Client: What surface does the binder cover? The target is a DUF4276 family protein from Spirosomataceae, possibly just one domain of it.

Target: MVKLGIICEGESETIIFNSDIFKNWLSSFNIELASVQETGSINQFFDGRFESHRALMLKKGVDFIVALIDLDKEPCLVQHKNKVNAKETDIVAVAVKEFESWYLADSDALSKVLNIEICITHPENIQEPFKEMVSINKGTALGKSKPLLARKMLRANFSIENAANHPNCPSAKYFINKLQSLSRTHS

Starting minibinder: NEEERQRRIEREAEEMVKKFGDDYMLEYMEYQKKQAEGNPDLKAYFDAYIKKAQEAQREKEAQ

Consultant: It covers a mostly helical patch, including target residues Pro75 to Asn82, Glu124, Asn125, Pro170 and Tyr174. All structures and binding changes here are computed predictions, not measurements.

Client: Would changing lysine 19 to tyrosine and phenylalanine 46 to valine make the binder better?

Consultant: Probably not; it looks far worse. Lys19, in the first helix, hydrogen-bonds to target Asn82, while Phe46, in the third, rests against target Cys76. The candidate has no reliable placement, and either change could be responsible.

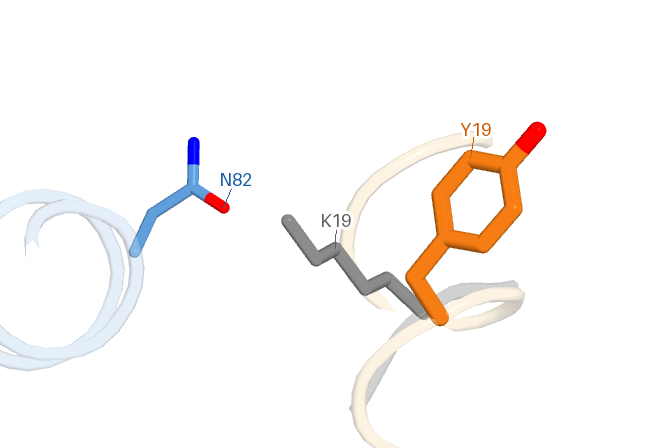
Lysine 19 to tyrosine near target Asn82, overlaid on the earlier pose, with the old side chain gray, the new orange and the target blue. In every panel, a dashed line is a polar contact in that particular model; only those that persist from model to model count as bonds in the text.

Client: Could glutamate 27 to arginine, with tyrosine 28 to phenylalanine, boost predicted binding?

Consultant: No, it is predicted to reduce binding sharply. In the second helix, Glu27 forms a salt bridge with target Lys173, and Tyr28 nestles among target Leu77, Val96, Pro170 and Tyr174, hydrogen-bonding to the Val94 backbone. No dependable pose emerges, perhaps from charge repulsion, the missing hydroxyl, or both.

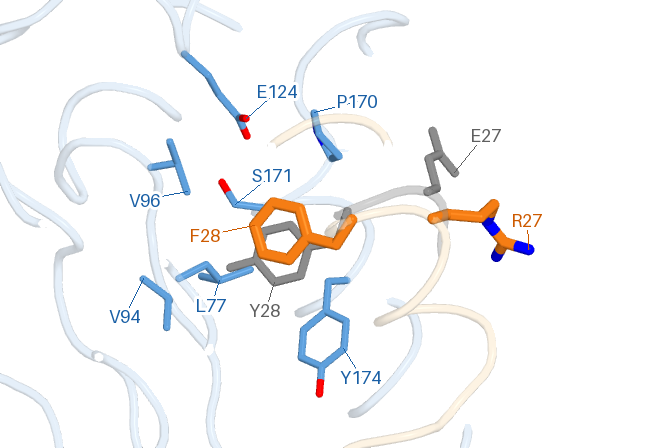
Tyrosine 28 to phenylalanine and glutamate 27 to arginine, with target Leu77, Val94, Pro170 and Tyr174.

Client: Against the current lead, would methionine 16 to phenylalanine plus tyrosine 45 to leucine be expected to raise or lower binding?

Consultant: Lower it, most likely. Met16 lies against target Val78 and Asn82, and Tyr45 against target Cys76. Both replacements are hydrophobic but differently shaped, and the uncertain pose leaves the cause open.

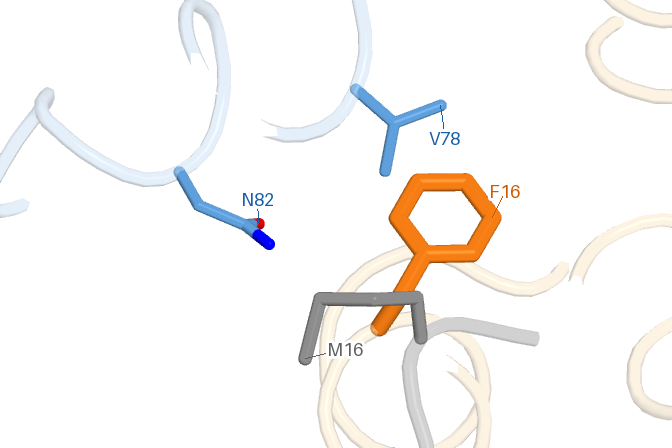
Methionine 16 to phenylalanine, with target Val78 and Asn82.

Client: Do glutamine 6 to lysine and tyrosine 31 to arginine hurt modelled binding?

Consultant: Yes, they are predicted to hurt. Position 6 has no lasting target contact either way. Tyr31 hydrogen-bonds to target His122 and touches Glu124, Asn168 and Pro170; arginine keeps only Pro170. That makes the lost ring the likelier cause, though it isn't isolated.

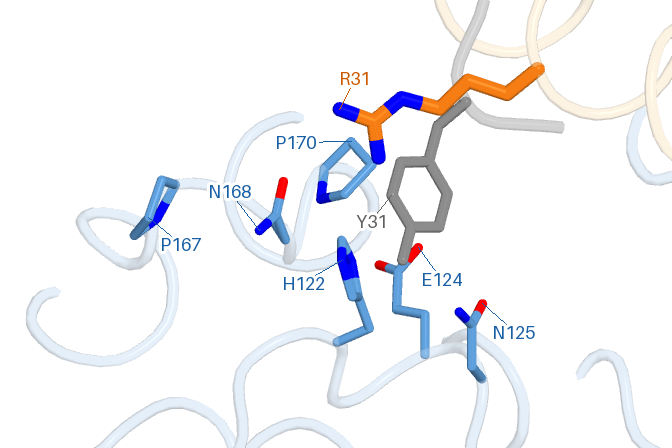
Tyrosine 31 to arginine, with target His122, Glu124, Asn168 and Pro170.

Client: How do you rate leucine 42 to histidine?

Consultant: Very harmful, most likely. Leu42, in the third helix, covers the target's Pro75 and Cys76. With histidine the binder finds no convincing position, suggesting that this nonpolar loop suits a polar ring poorly.

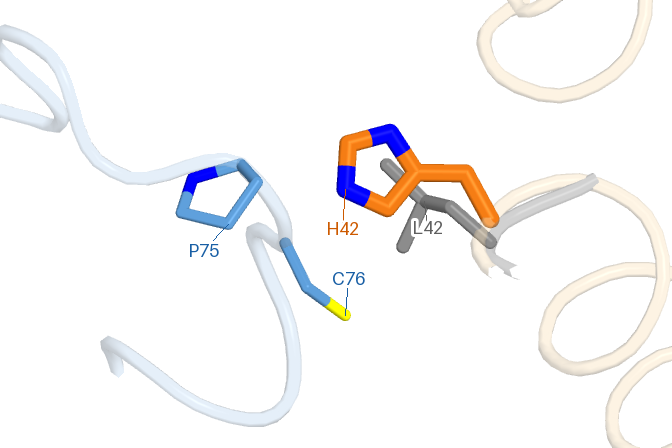
Leucine 42 to histidine, with target Pro75 and Cys76.

Client: Would aspartate 22 to threonine improve the binder?

Consultant: Probably not; it looks worse. Asp22, in the loop after the first helix, pairs with target Lys178. Uncharged threonine loses that salt bridge, which may explain the drop. Binder Tyr31 also trades its bond to target His122 for one to the Glu124 backbone.

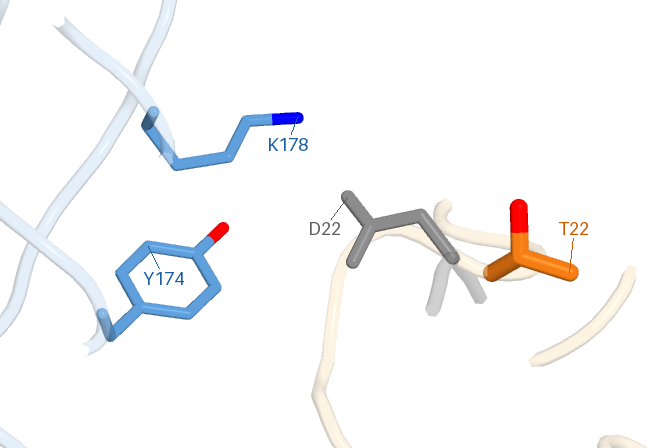
Aspartate 22 to threonine, with target Tyr174 and Lys178.

Client: Could aspartate 22 to asparagine and tyrosine 45 to histidine strengthen computed binding?

Consultant: No, they are expected to weaken it greatly. Asparagine lacks the charge that pairs with target Lys178, and histidine puts a smaller polar ring beside target Cys76. No trustworthy pose results, and their effects can't be separated.

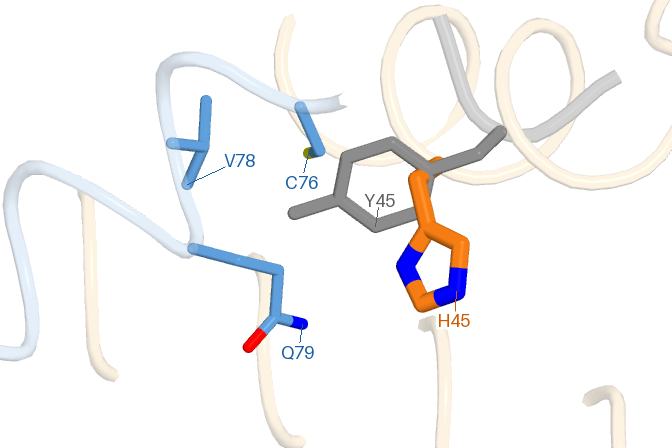
Tyrosine 45 to histidine, with target Cys76, Val78 and Gln79.

Client: Would methionine 25 to arginine with tyrosine 49 to histidine be predicted to raise or lower binding?

Consultant: Lower it a great deal, most likely. Met25, in the loop, leans on target Tyr174, and Tyr49, in the third helix, on target Val78. Both positions become more polar, and the binder's placement becomes unclear.

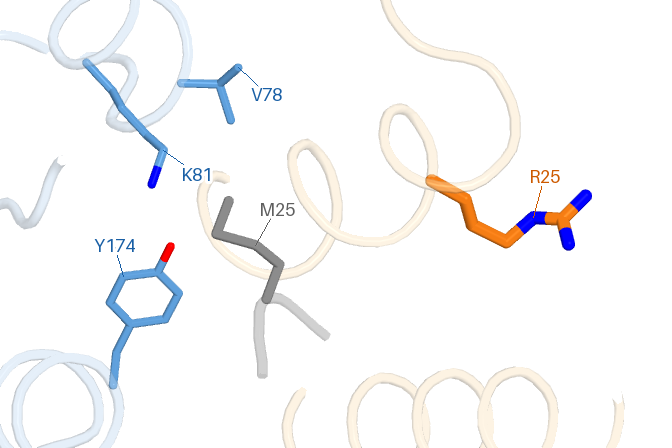
Methionine 25 to arginine, overlaid on the earlier pose, with target Val78, Lys81 and Tyr174.

Client: Does methionine 25 to asparagine alone hurt?

Consultant: Yes, it is expected to hurt badly. A short amide replaces the side chain touching target Tyr174, but without a credible pose, the contacts can't say why that matters.

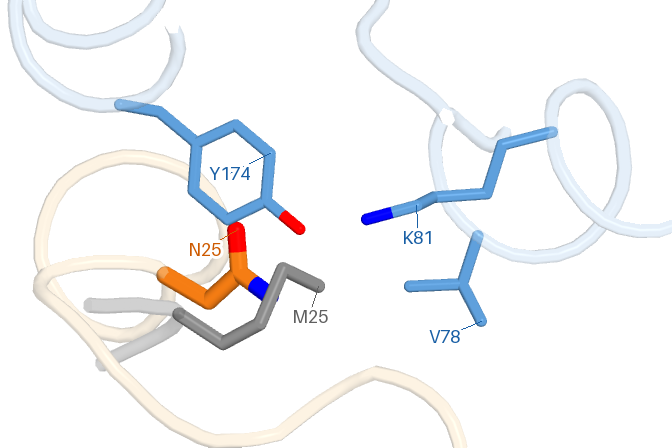
Methionine 25 to asparagine, with target Val78, Lys81 and Tyr174.

Client: Rate phenylalanine 20 to leucine together with tyrosine 24 to tryptophan.

Consultant: Harmful, most likely. Phe20 spans target Val78, Lys81 and Asn82, whereas leucine reaches only Lys81. The loop's Tyr24 touches target Tyr174, Asn177 and Lys178 and hydrogen-bonds to Arg184; tryptophan keeps only Tyr174. Binder Glu27 loses its salt bridge too, and the thinner interface may reflect either change.

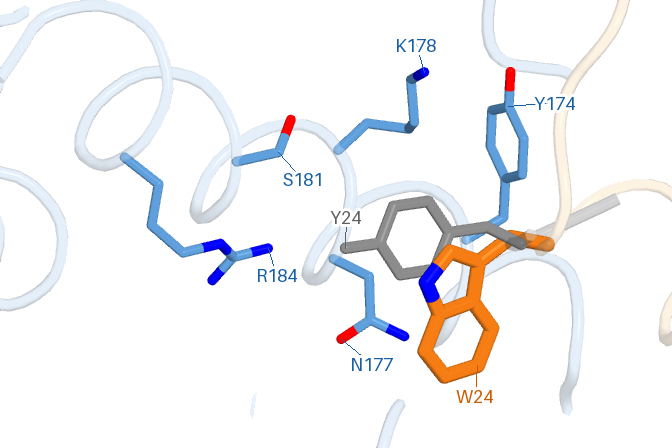
Tyrosine 24 to tryptophan, with target Tyr174, Asn177, Lys178 and Arg184.

Client: Would tyrosine 24 to arginine and leucine 42 to phenylalanine make a better binder?

Consultant: Probably not; it looks much worse. Arginine may be repelled by target Lys178 and Arg184, and phenylalanine may crowd target Pro75 and Cys76. With the pose unresolved, both remain guesses.

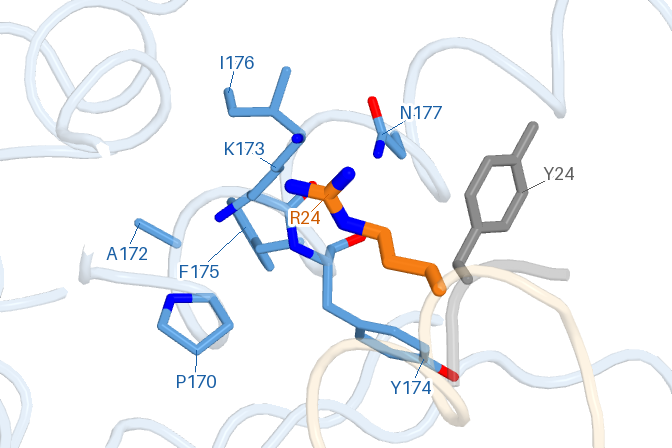
Tyrosine 24 to arginine, overlaid on the earlier pose, with target Lys173, Tyr174 and Asn177.

Client: Could tyrosine 49 to histidine by itself boost predicted binding?

Consultant: No, modelled binding falls steeply. This change is enough to leave the pose in doubt without arginine at 25. Target Val78 presumably favors the larger, more hydrophobic ring.

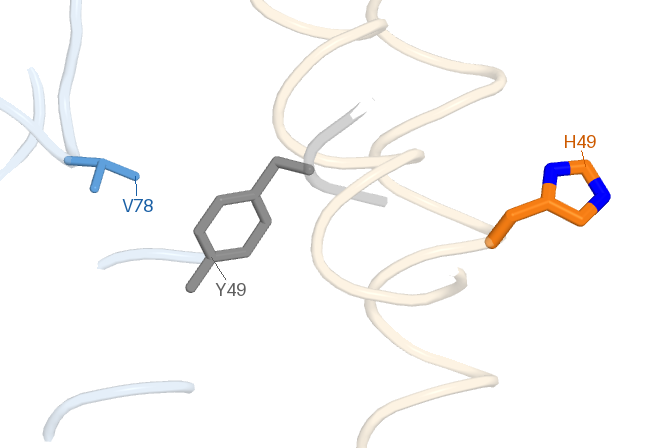
Tyrosine 49 to histidine, with target Val78.

Client: Would methionine 25 to aspartate and tyrosine 45 to phenylalanine be expected to raise or lower binding?

Consultant: Raise it greatly, most likely, so this candidate becomes the current lead. Phe45 keeps target Cys76 and adds Val78 and Gln79, while Asp25 gives up target Tyr174 and has no stable partner.

The binder shifts. Its Glu12 now hydrogen-bonds to target Gln79, and its Asp23 forms a salt bridge with target Lys81 and touches Tyr174. Binder Asp22 and Tyr24 both leave target Lys178. Dropping the hydroxyl at 45 may allow closer packing, but neither change can take the credit alone.

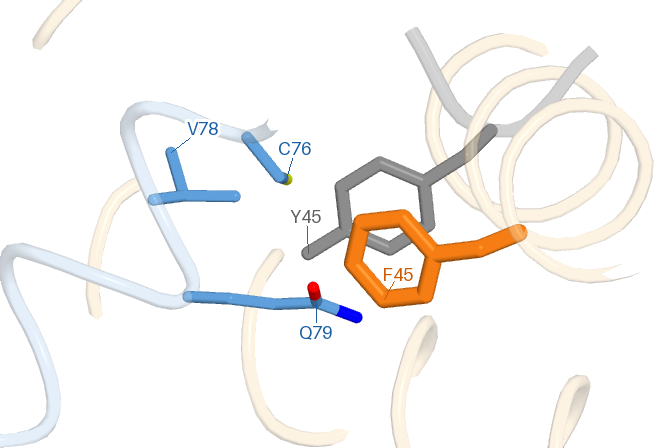
Tyrosine 45 to phenylalanine, with target Cys76, Val78 and Gln79.

Client: Does methionine 16 to leucine hurt computed binding?

Consultant: No, it is predicted to help, and it joins the previous pair in the current lead. Leu16 retains target Val78 and Asn82 and adds Gln79. A compact, branched side chain seems to fit this helix face better than flexible methionine.

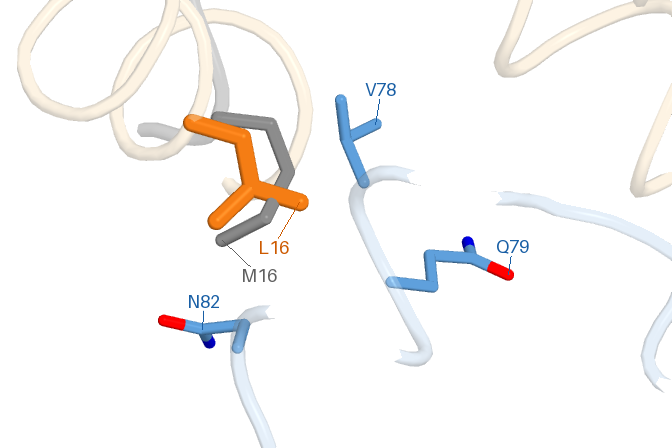
Methionine 16 to leucine, with target Val78, Gln79 and Asn82.

Client: How do tyrosine 28 to glutamate and glutamine 32 to glutamate rate?

Consultant: Very harmful, most likely. In the current lead, Tyr28 sits against target Leu77, Glu124 and Pro170, hydrogen-bonding to Glu124, while Gln32 only grazes Leu77. The candidate adopts another pose, where Glu28 has no consistent contact and Glu32 forms a salt bridge with target Lys60. That pairing apparently fails to compensate.

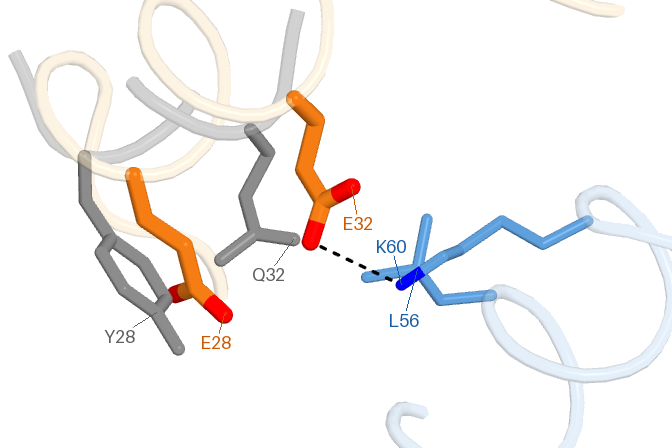
Tyrosine 28 to glutamate and glutamine 32 to glutamate, with target Leu56 and Lys60 and the old binder overlaid on the new pose.

Client: Would tyrosine 28 to glutamate alone make the binder better?

Consultant: Probably not; it too looks far worse. Glu28 holds only target Pro170, although binder Asp23 gains a salt bridge with target Lys178. An acid plausibly suits neither the target's hydrophobic Leu77 nor its like-charged Glu124.

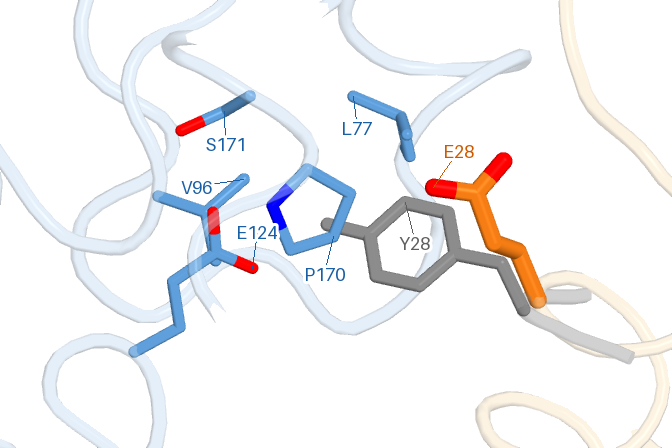
Tyrosine 28 to glutamate, with target Leu77, Glu124 and Pro170.

Client: Could aspartate 23 to leucine boost modelled binding?

Consultant: No, it is predicted to reduce binding severely. Asp23 pairs with target Lys81 and hydrogen-bonds to Tyr174; leucine does neither. The binder shifts, and its Tyr24 loses target Leu77, Val78 and Lys81. New salt bridges from binder Asp22 and Asp25 seem insufficient, suggesting that Asp23 holds the loop in place.

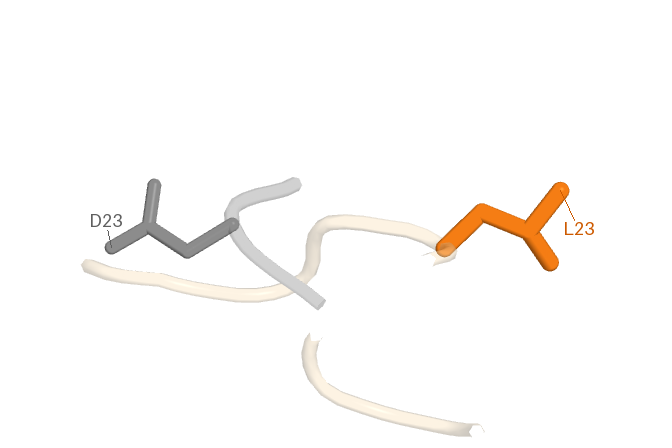
Aspartate 23 to leucine, with the old binder overlaid on the new pose and no target residue near enough to draw.

Client: Which design comes out best overall?

Consultant: The one carrying Leu16, Asp25 and Phe45, which has a confidently modelled interface and is predicted to bind far better than the start: NEEERQRRIEREAEELVKKFGDDYDLEYMEYQKKQAEGNPDLKAFFDAYIKKAQEAQREKEAQ

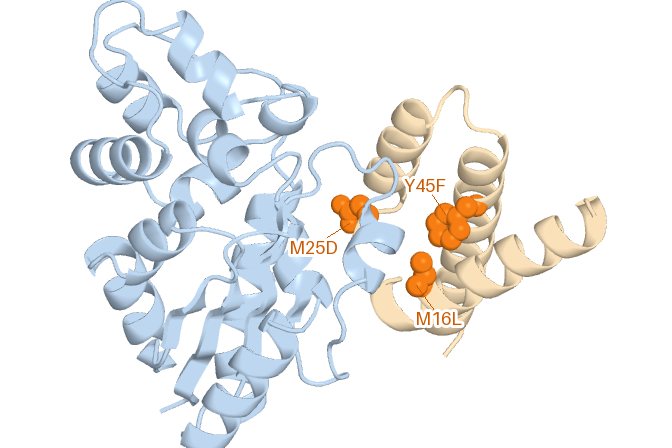
The final complex, with the target pale blue, the binder pale orange and the changed side chains as orange spheres.

Client: So what does this target want from a binder?

Consultant: The predictions favor hydrophobic cover over the target's Pro75 to Val78, supplied by binder Leu16, Phe20, Tyr24, Met29, Leu42, Phe45, Phe46 and Tyr49. They also favor tyrosine at 28, against target Leu77, Glu124 and Pro170, and aspartate at 23, meeting target Lys81 and Tyr174. Around these, binder Glu12, Lys19 and Tyr31 hydrogen-bond to target Gln79, Asn82 and Asn125 respectively. Asp25 and Phe45 are supported only as a pair.

The predictions argue against histidine at 42 or 49, glutamate at 28 and leucine at 23 and, in the starting pose, threonine at 22 or asparagine at 25. New salt bridges appear to be poor compensation for losing the packing around target Leu77 and Val78.